# An antibody against an HTH-like domain, residue by residue

Let's begin with an isoleucine, a hydrophobic foothold among the glutamates of a helical surface. It belongs to our target, an HTH-like domain-containing protein from Rhodobacterales.

Here is the target: MLASELAEILTERCAAAEKREKVVAIHPAGIEFANELVGQPINEIAEIGTGHASYGTEIRKGIRLARFVALRG

And here is the starting antibody Fv: VH: EVHLVESGGGLVQPGRSLRLSCAASGFDFDARIMHWVRQAPGKGLEWVSDIFPHTGRTGYADSVKGRFTVSRDNAKNSLYLQMNSLRGEDTAIYYCAKGAPAKRGGYSLIMDVWGQGTTVTVSS VL: DIQMTQSPILLSASVGDRVTITCRASQSIRRFLNWYQQRTNGSPRLLIYAASNLQSGVPSRFSGSGSGTDFTLTINSLQPDDEADYYCQQYDILSPYTFGAGTRLEIK

Here is the predicted structure of the unmutated complex.
């Protein structure tokens, strides 16, 4: 999965979320795509996809959680 | 209206340095990825460098790595390219281009507006 | 690096014709491909982004299609002002943004 593809997913999630729910929409991407995000430039992916490089922090938290949790199907 | 105006081109000898500038207006410069693209005489377009507005990440074509440095000054709405150790193959028109707004998906990498270019000639 | 191969290098056509320019990527770039126009002595102008989306202010006779490795720019009903060089370009945040070598379109 390309970095541009990951950025596009974040864009779609931010566009679908209400203003105060952007982080909640982004955080699960770290859990869901933890394996694809290994070695990727996470802050740049967030900046390209959302305009907010700081969402990279939430994505990294999701990556750390992915060993312990799974998203509901 | 969006404007990008490059300057600083000229005739220089191999091994010397030149600094290009791109003055930007009419858009939120401090929120856009900015690019340098060059075109050698009679040749096609070659991407040279980019710089991210928030992370500050820079990228370079292999042909210029270690010799060129891109920078930006958001307070002055200006993009710069420091070109050191110039070679004959660096002879080109140098364009600056702006990235599209991020809110349209991953399109922030798309070069939607270009300047008129500034000419660099490297010759003995 | 991703190589972009454009064909033809030179294309000659008449006003009113329909022409097709192709671009092939050396690996899948999905839809991350732009098309640019550059008239003689002019700067590049974005025509098509993300393979098939028409940039604002570009006439609807221009269209783009394709995904993966094979992409097409189509110009319907050529006009005299369409005489130009045309470039495809791929983009990725981890690689150089690579342009095709260009296609010269001449109007006869």
């Amino acid at each position: 999965m390309l970095a541009s593809e990951l950025a596009e997913i974040l864009t779609e999630r931010c566009a679908a979320a209400e203003k105060r729910e952007k982080v909640v929409a982004i955080h699960p991407a770290g859990i869901e795509f933890a394996n694809e995000l290994v070695g990727q430039p996470i802050n740049e992916i967030a900046e390209i996809g959302t305009g907010h490089a700081s969402y990279g922090t939430e994505i990294r938290k999701g990556i750390r959680l992915a060993r312990f949790v799974a998203l509901r199907g | 209206e969006v404007h990008l105006v490059e300057s600083g081109g000229g005739l220089v000898q191999p091994g010397r340095s030149l600094r290009l500038s791109c003055a930007a207006s009419g858009f939120d410069f401090d929120a856009r990825i900015m690019h340098w693209v060059r075109q050698a005489p009679g040749k096609g377009l070659e991407w040279v460098s980019d710089i991210f507005p928030h992370t500050g990440r820079t990228g370079y074509a292999d042909s210029v790595k270690g010799r060129f440095t891109v920078s930006r000054d958001n307070a002055k709405n200006s993009l710069y390219l420091q070109m050191n150790s110039l070679r004959g193959e660096d002879t080109a028109i140098y364009y600056c281009a702006k990235g599209a707004p991020a809110k349209r998906g991953g399109y922030s990498l798309i070069m939607d507006v270009w300047g008129q270019g500034t000419t660099v000639t490297v010759s003995s | 690096d991703i190589q972009m191969t454009q064909s033809p290098i030179l294309l000659s056509a008449s006003v009113g014709d329909r022409v097709t320019i192709t671009c092939r990527a050396s690996q899948s770039i999905r839809r991350f491909l732009n098309w640019y126009q550059q008239r003689t002595n002019g700067s590049p102008r974005l025509l098509i982004y993300a393979a098939s989306n028409l940039q604002s202010g570009v006439p609807s006779r221009f269209s783009g299609s394709g995904s993966g490795t094979d992409f097409t720019l189509t110009i319907n009903s050529l006009q005299p002002d369409d005489e130009a060089d045309y470039y495809c370009q791929q983009y990725d945040i981890l690689s150089p943004y690579t342009f095709g070598a260009g296609t010269r379109l001449e109007i006869k």

Structures and effects on binding were all computed, not measured, with each outcome reflecting how a model judged the predicted interface. Numbering is sequential along each chain. Each variant was made from the best design so far, which I'll call the baseline.

## The heavy-chain CDR2 and light-chain CDR1

We start with heavy-chain H to S at position 54, which was favored by the calculation. Histidine had rested against target E47, and serine gave up that contact while keeping the backbone hydrogen bond to it. The contacts offered no clear reason for the gain. Serine entered the baseline.

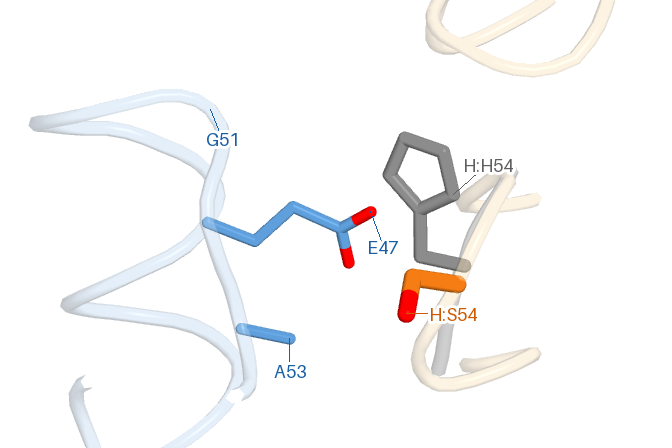
Heavy-chain H to S at position 54, with the old side chain gray, the new one orange, and target E47, G51 and A53 blue. These views use one predicted model apiece and draw its polar contacts as dashes; some don't hold up in repeat predictions, and the text doesn't count them.

Light-chain R to M at position 30 was expected to give a weaker binder. Arginine had hydrogen-bonded to target S4 and formed a salt bridge with E5. Methionine merely lay against E5, suggesting that this acidic patch rewarded charge and polarity. Arginine stayed.

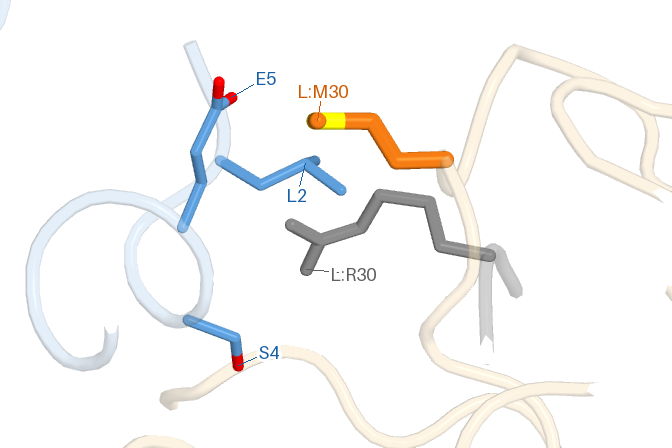
Light-chain R to M at position 30, beside target L2, S4 and E5.

Heavy-chain F to I at position 52 was disfavored. The ring had spanned target E44, E47 and I48, and with isoleucine the antibody could not be placed reliably. Perhaps a smaller, branched side chain could not cover that stretch of helix.

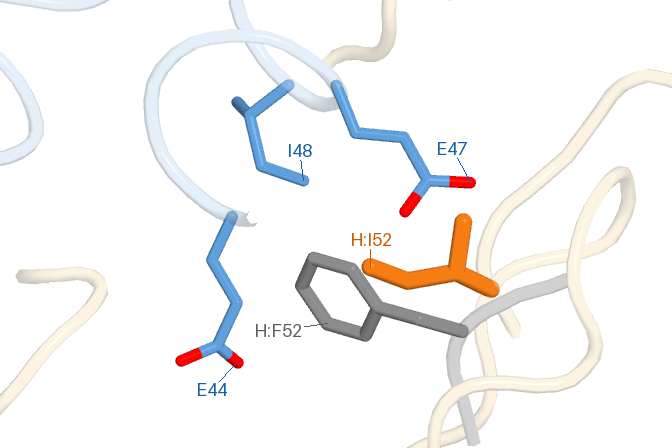
Heavy-chain F to I at position 52, beside target E44, E47 and I48.

## The light-chain CDR3 and the loops around it

Light-chain D to S at position 92 was expected to make a stronger binder, and was kept. Aspartate had hydrogen-bonded to target S4. Serine nestled against target L2 and bonded backbone to backbone with A3 and S4, while light-chain R30 gained a salt bridge to target E8. A small, neutral residue probably let the main chains approach.

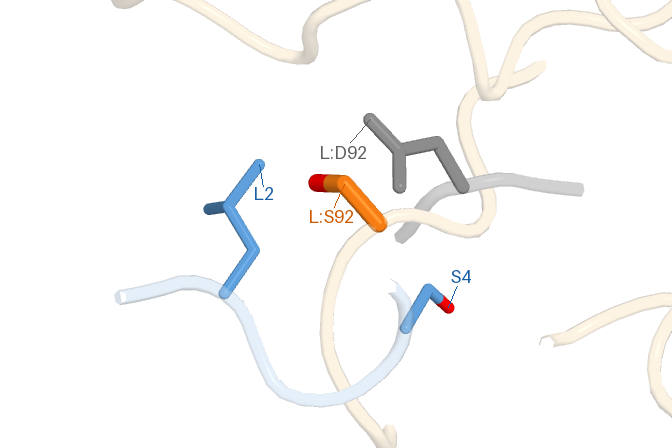
Light-chain D to S at position 92, beside target L2 and S4.

The next variant combined heavy-chain F to H at position 52, S to E at 54, T to Y at 55 and S to A at 108. It was strongly disfavored. Position 52 lost target I48 and position 55 lost target E44. New contacts, including the alanine's with I48, apparently did not compensate, though no single edit could be blamed.

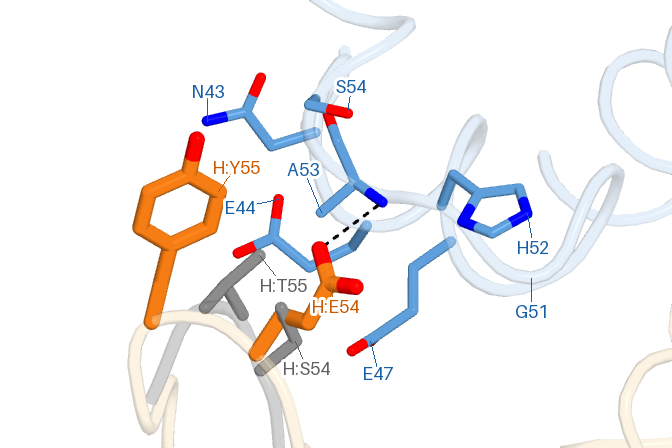
Heavy-chain T to Y at position 55 and S to E at 54, near target N43, E44, E47 and A53.

Heavy-chain F to V at position 52 and S to T at 54 came with light-chain S to R at 92 and L to V at 94. This was expected to be a much weaker binder. The old residues had engaged both target segments, around S4 and E44, but no dependable structure emerged to show which loss mattered.

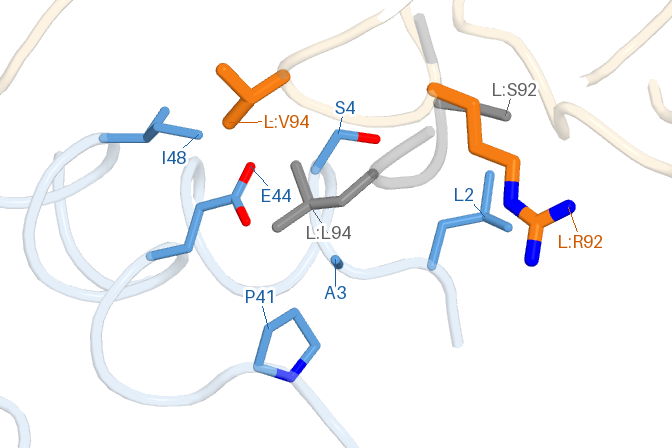
Light-chain S to R at position 92 and L to V at 94, near target L2, A3, S4, P41 and E44.

Heavy-chain S to Y at position 54, together with light-chain R to Y at 30, F to Y at 32 and I to S at 93, was heavily disfavored. Light-chain Y32 added hydrogen bonds to target E5 and E8, but position 30 lost its salt bridges to both, and light-chain S92 lost its backbone bond to target A3. The missing charge plausibly contributed, as with methionine earlier.

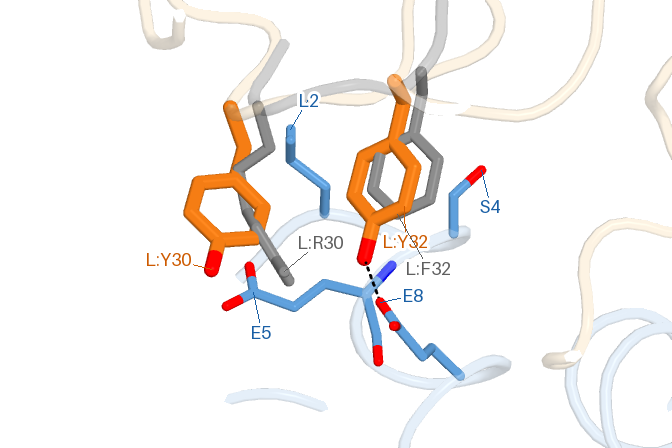
Light-chain F to Y at position 32 and R to Y at 30, near target L2, S4, E5 and E8.

Light-chain S to V at position 92 was disfavored by the calculation. Valine still touched target L2, but the backbone bonds to A3 and S4 disappeared. I'd infer that branching so near the main chain hindered the approach serine had allowed.

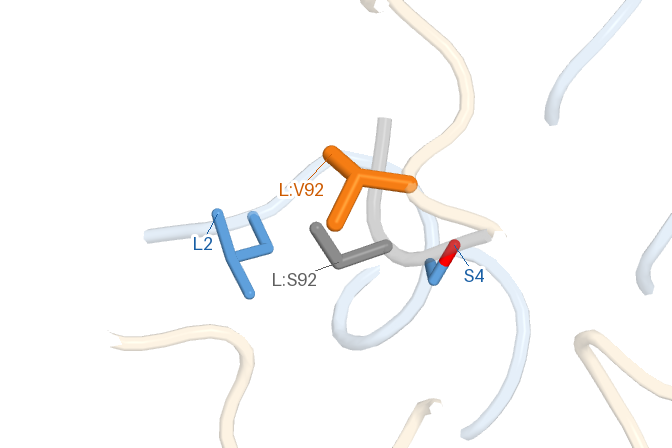
Light-chain S to V at position 92, beside target L2 and S4.

## The heavy-chain CDR3 and its neighbors

Heavy-chain F to H at position 52, T to H at 55 and R to N at 104, plus light-chain R to Y at 30, were expected to weaken binding greatly. The replaced residues had contacted target T11, N43, E44 and I48 and paired with the charges of E5 and E8. The new complex was too uncertain to interpret.

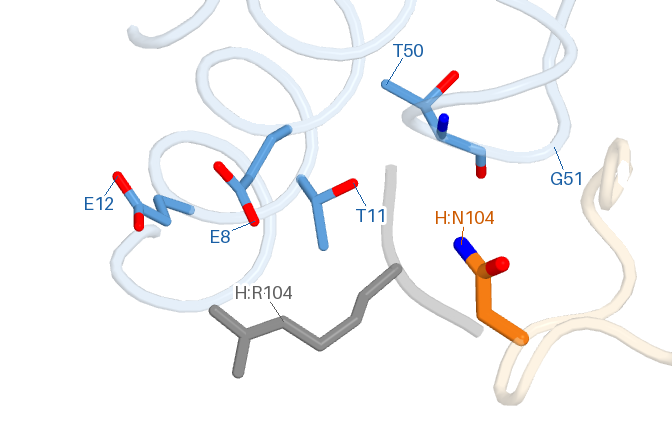
Heavy-chain R to N at position 104, overlaid on the baseline pose near target E8, T11 and E12.

Heavy-chain P to E at position 101 left predicted binding about the same. Neither residue made lasting contact with the target, which probably explained the indifference. The baseline kept proline.

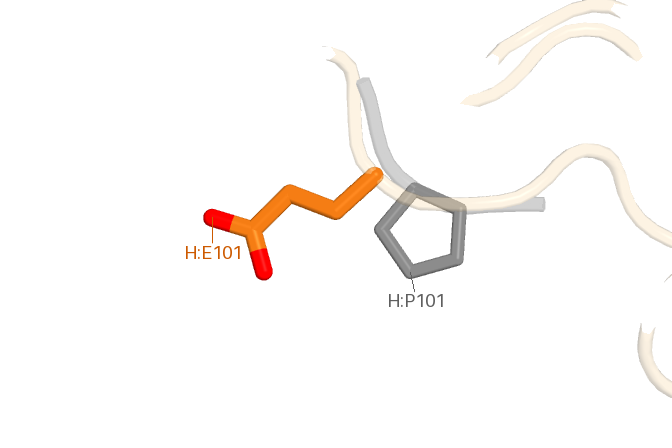
Heavy-chain P to E at position 101, with no target residue near enough to draw.

Then came heavy-chain F to I at position 52, S to N at 54 and G to A at 105, with light-chain F to Q at 32. The calculation strongly disfavored this variant and found no trustworthy arrangement. Both rings had lain against the target, and the glycine backbone had bonded to target T11. Only the edit at 52 had been disfavored in isolation, and the others were untested alone.

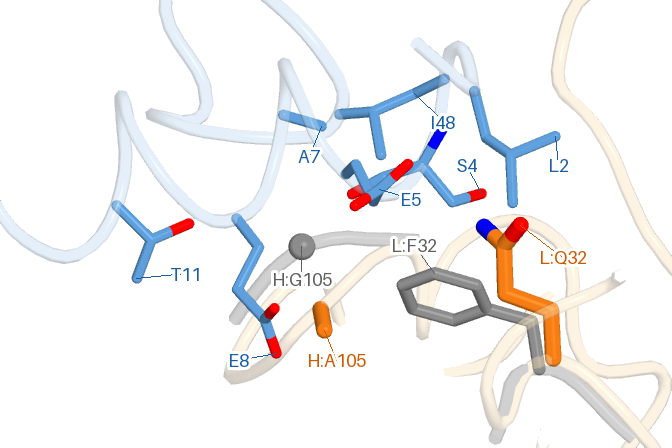
Light-chain F to Q at position 32 and heavy-chain G to A at 105, overlaid on the baseline pose near target L2, S4, E5 and T11.

## Around the tip of the heavy-chain CDR2

Heavy-chain S to E at position 54 was neither favored nor disfavored. Glutamate kept the backbone bond to target E47 and reached target H52 and A53, but brought its negative charge close to E47. Those effects may have canceled, and serine remained.

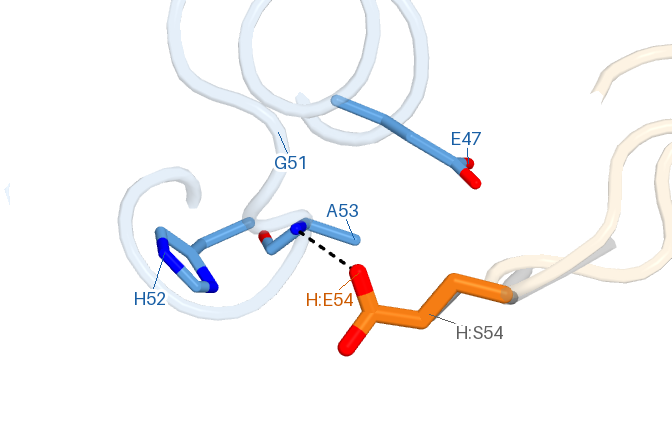
Heavy-chain S to E at position 54, beside target E47, G51, H52 and A53.

A variant with heavy-chain S to A at position 54 and T to E at 55, and light-chain I to V at 29 and F to Y at 32, was expected to be a far weaker binder. The threonine had hydrogen-bonded to target E44, so glutamate might have been repelled there. Without a reliable structure, that remained a guess.

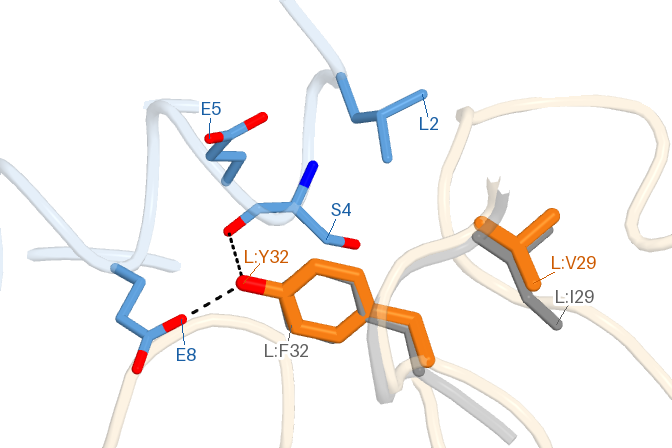
Light-chain F to Y at position 32 and I to V at 29, near target L2, S4, E5 and E8.

Heavy-chain T to N at position 55 was strongly disfavored. Threonine had fitted against target N43 and E44 and hydrogen-bonded to the latter, whereas asparagine only grazed N43. Even a new salt bridge from heavy-chain R57 to target E44 did not make up the difference. Threonine's shape seemed to matter beyond its polarity.

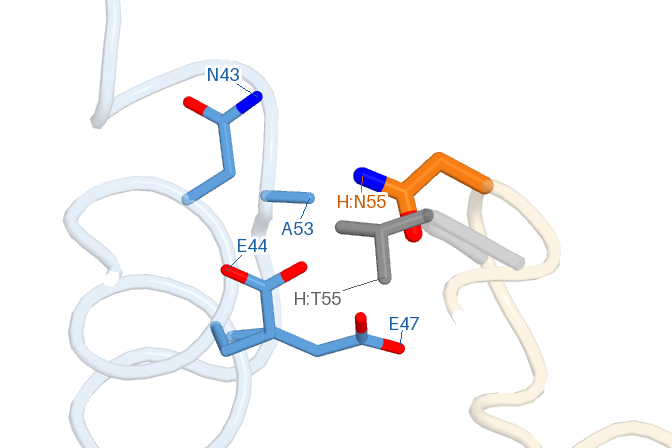
Heavy-chain T to N at position 55, beside target N43, E44, E47 and A53.

## Both chains around target I48

Heavy-chain S to H at position 54 and R to K at 104, with light-chain S to R at 28 and L to I at 94, were favored and became the baseline. The leucine had touched target P41 and E44, and isoleucine extended that reach to the hydrophobic A3, I45 and I48. Light-chain R28 formed a salt bridge with target E5, where serine had only brushed L2.

Heavy-chain K104 kept contact with target T11 and added a backbone bond to I48. The restored histidine leaned on target E47 without serine's backbone bond. The credit belonged to the whole set, since it even reversed an earlier favored edit.

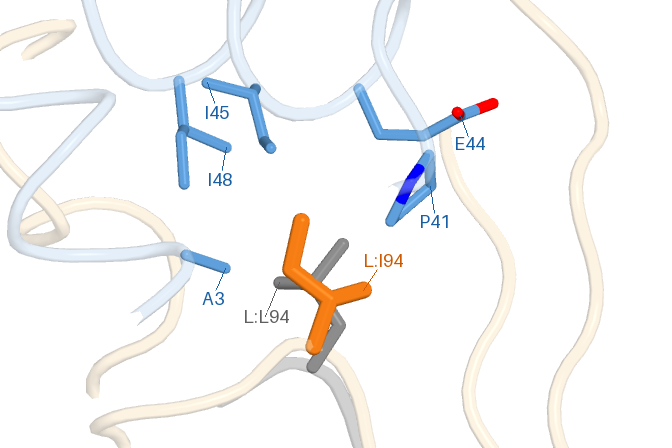
Light-chain L to I at position 94, among target A3, P41, E44, I45 and I48.

Heavy-chain F to H at position 52, H to R at 54, R to L at 57 and K to L at 103 were expected to yield a much weaker binder. The edits removed the lysine that paired with target E47 and the phenyl ring that covered E44 and I48. The model could not settle on a complex, leaving the cause unresolved.

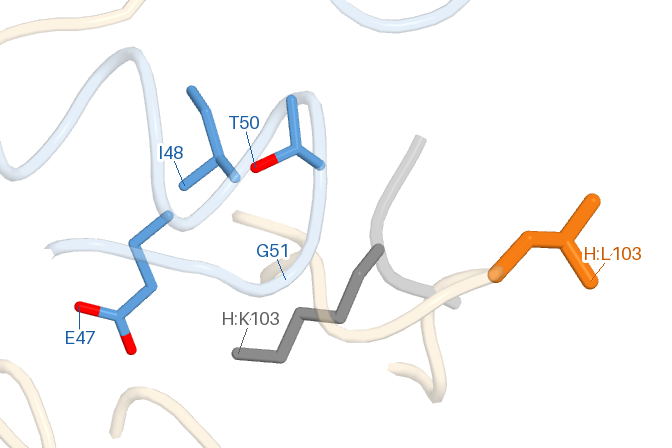
Heavy-chain K to L at position 103, overlaid on the baseline pose near target E47, I48, T50 and G51.

## The whole interface

The best design carried heavy-chain K104 and light-chain R28, S92 and I94, with heavy-chain position 54 back at histidine. Its interface was confidently modelled, and it was expected to be a far stronger binder than the start.

Here is its sequence: VH: EVHLVESGGGLVQPGRSLRLSCAASGFDFDARIMHWVRQAPGKGLEWVSDIFPHTGRTGYADSVKGRFTVSRDNAKNSLYLQMNSLRGEDTAIYYCAKGAPAKKGGYSLIMDVWGQGTTVTVSS VL: DIQMTQSPILLSASVGDRVTITCRASQRIRRFLNWYQQRTNGSPRLLIYAASNLQSGVPSRFSGSGSGTDFTLTINSLQPDDEADYYCQQYSIISPYTFGAGTRLEIK

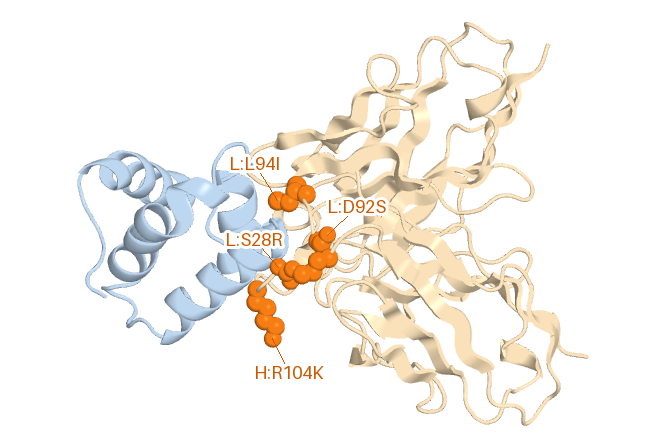
The final complex, with the target pale blue, the binder pale orange, and side chains that differ from the start as orange spheres.

So what did this target want? On the heavy chain, the predictions favored phenylalanine at 52 over target E44 and I48, and threonine at 55 against target N43 and E44. Every variant replacing either was disfavored, while positions 54 and 101 were more forgiving.

On the light chain, they favored positive charge at 30 facing target E5 and E8, and a small serine at 92 whose backbone could pair with target A3 and S4. Arginine at 28 and a hydrophobic isoleucine at 94 suited the surface too, although, like heavy-chain K104, they were supported only in combination.

The predictions argued against shrinking the ring at heavy-chain 52, enlarging heavy-chain 55, neutralizing light-chain 30, or putting an acidic or branched side chain at light-chain 92.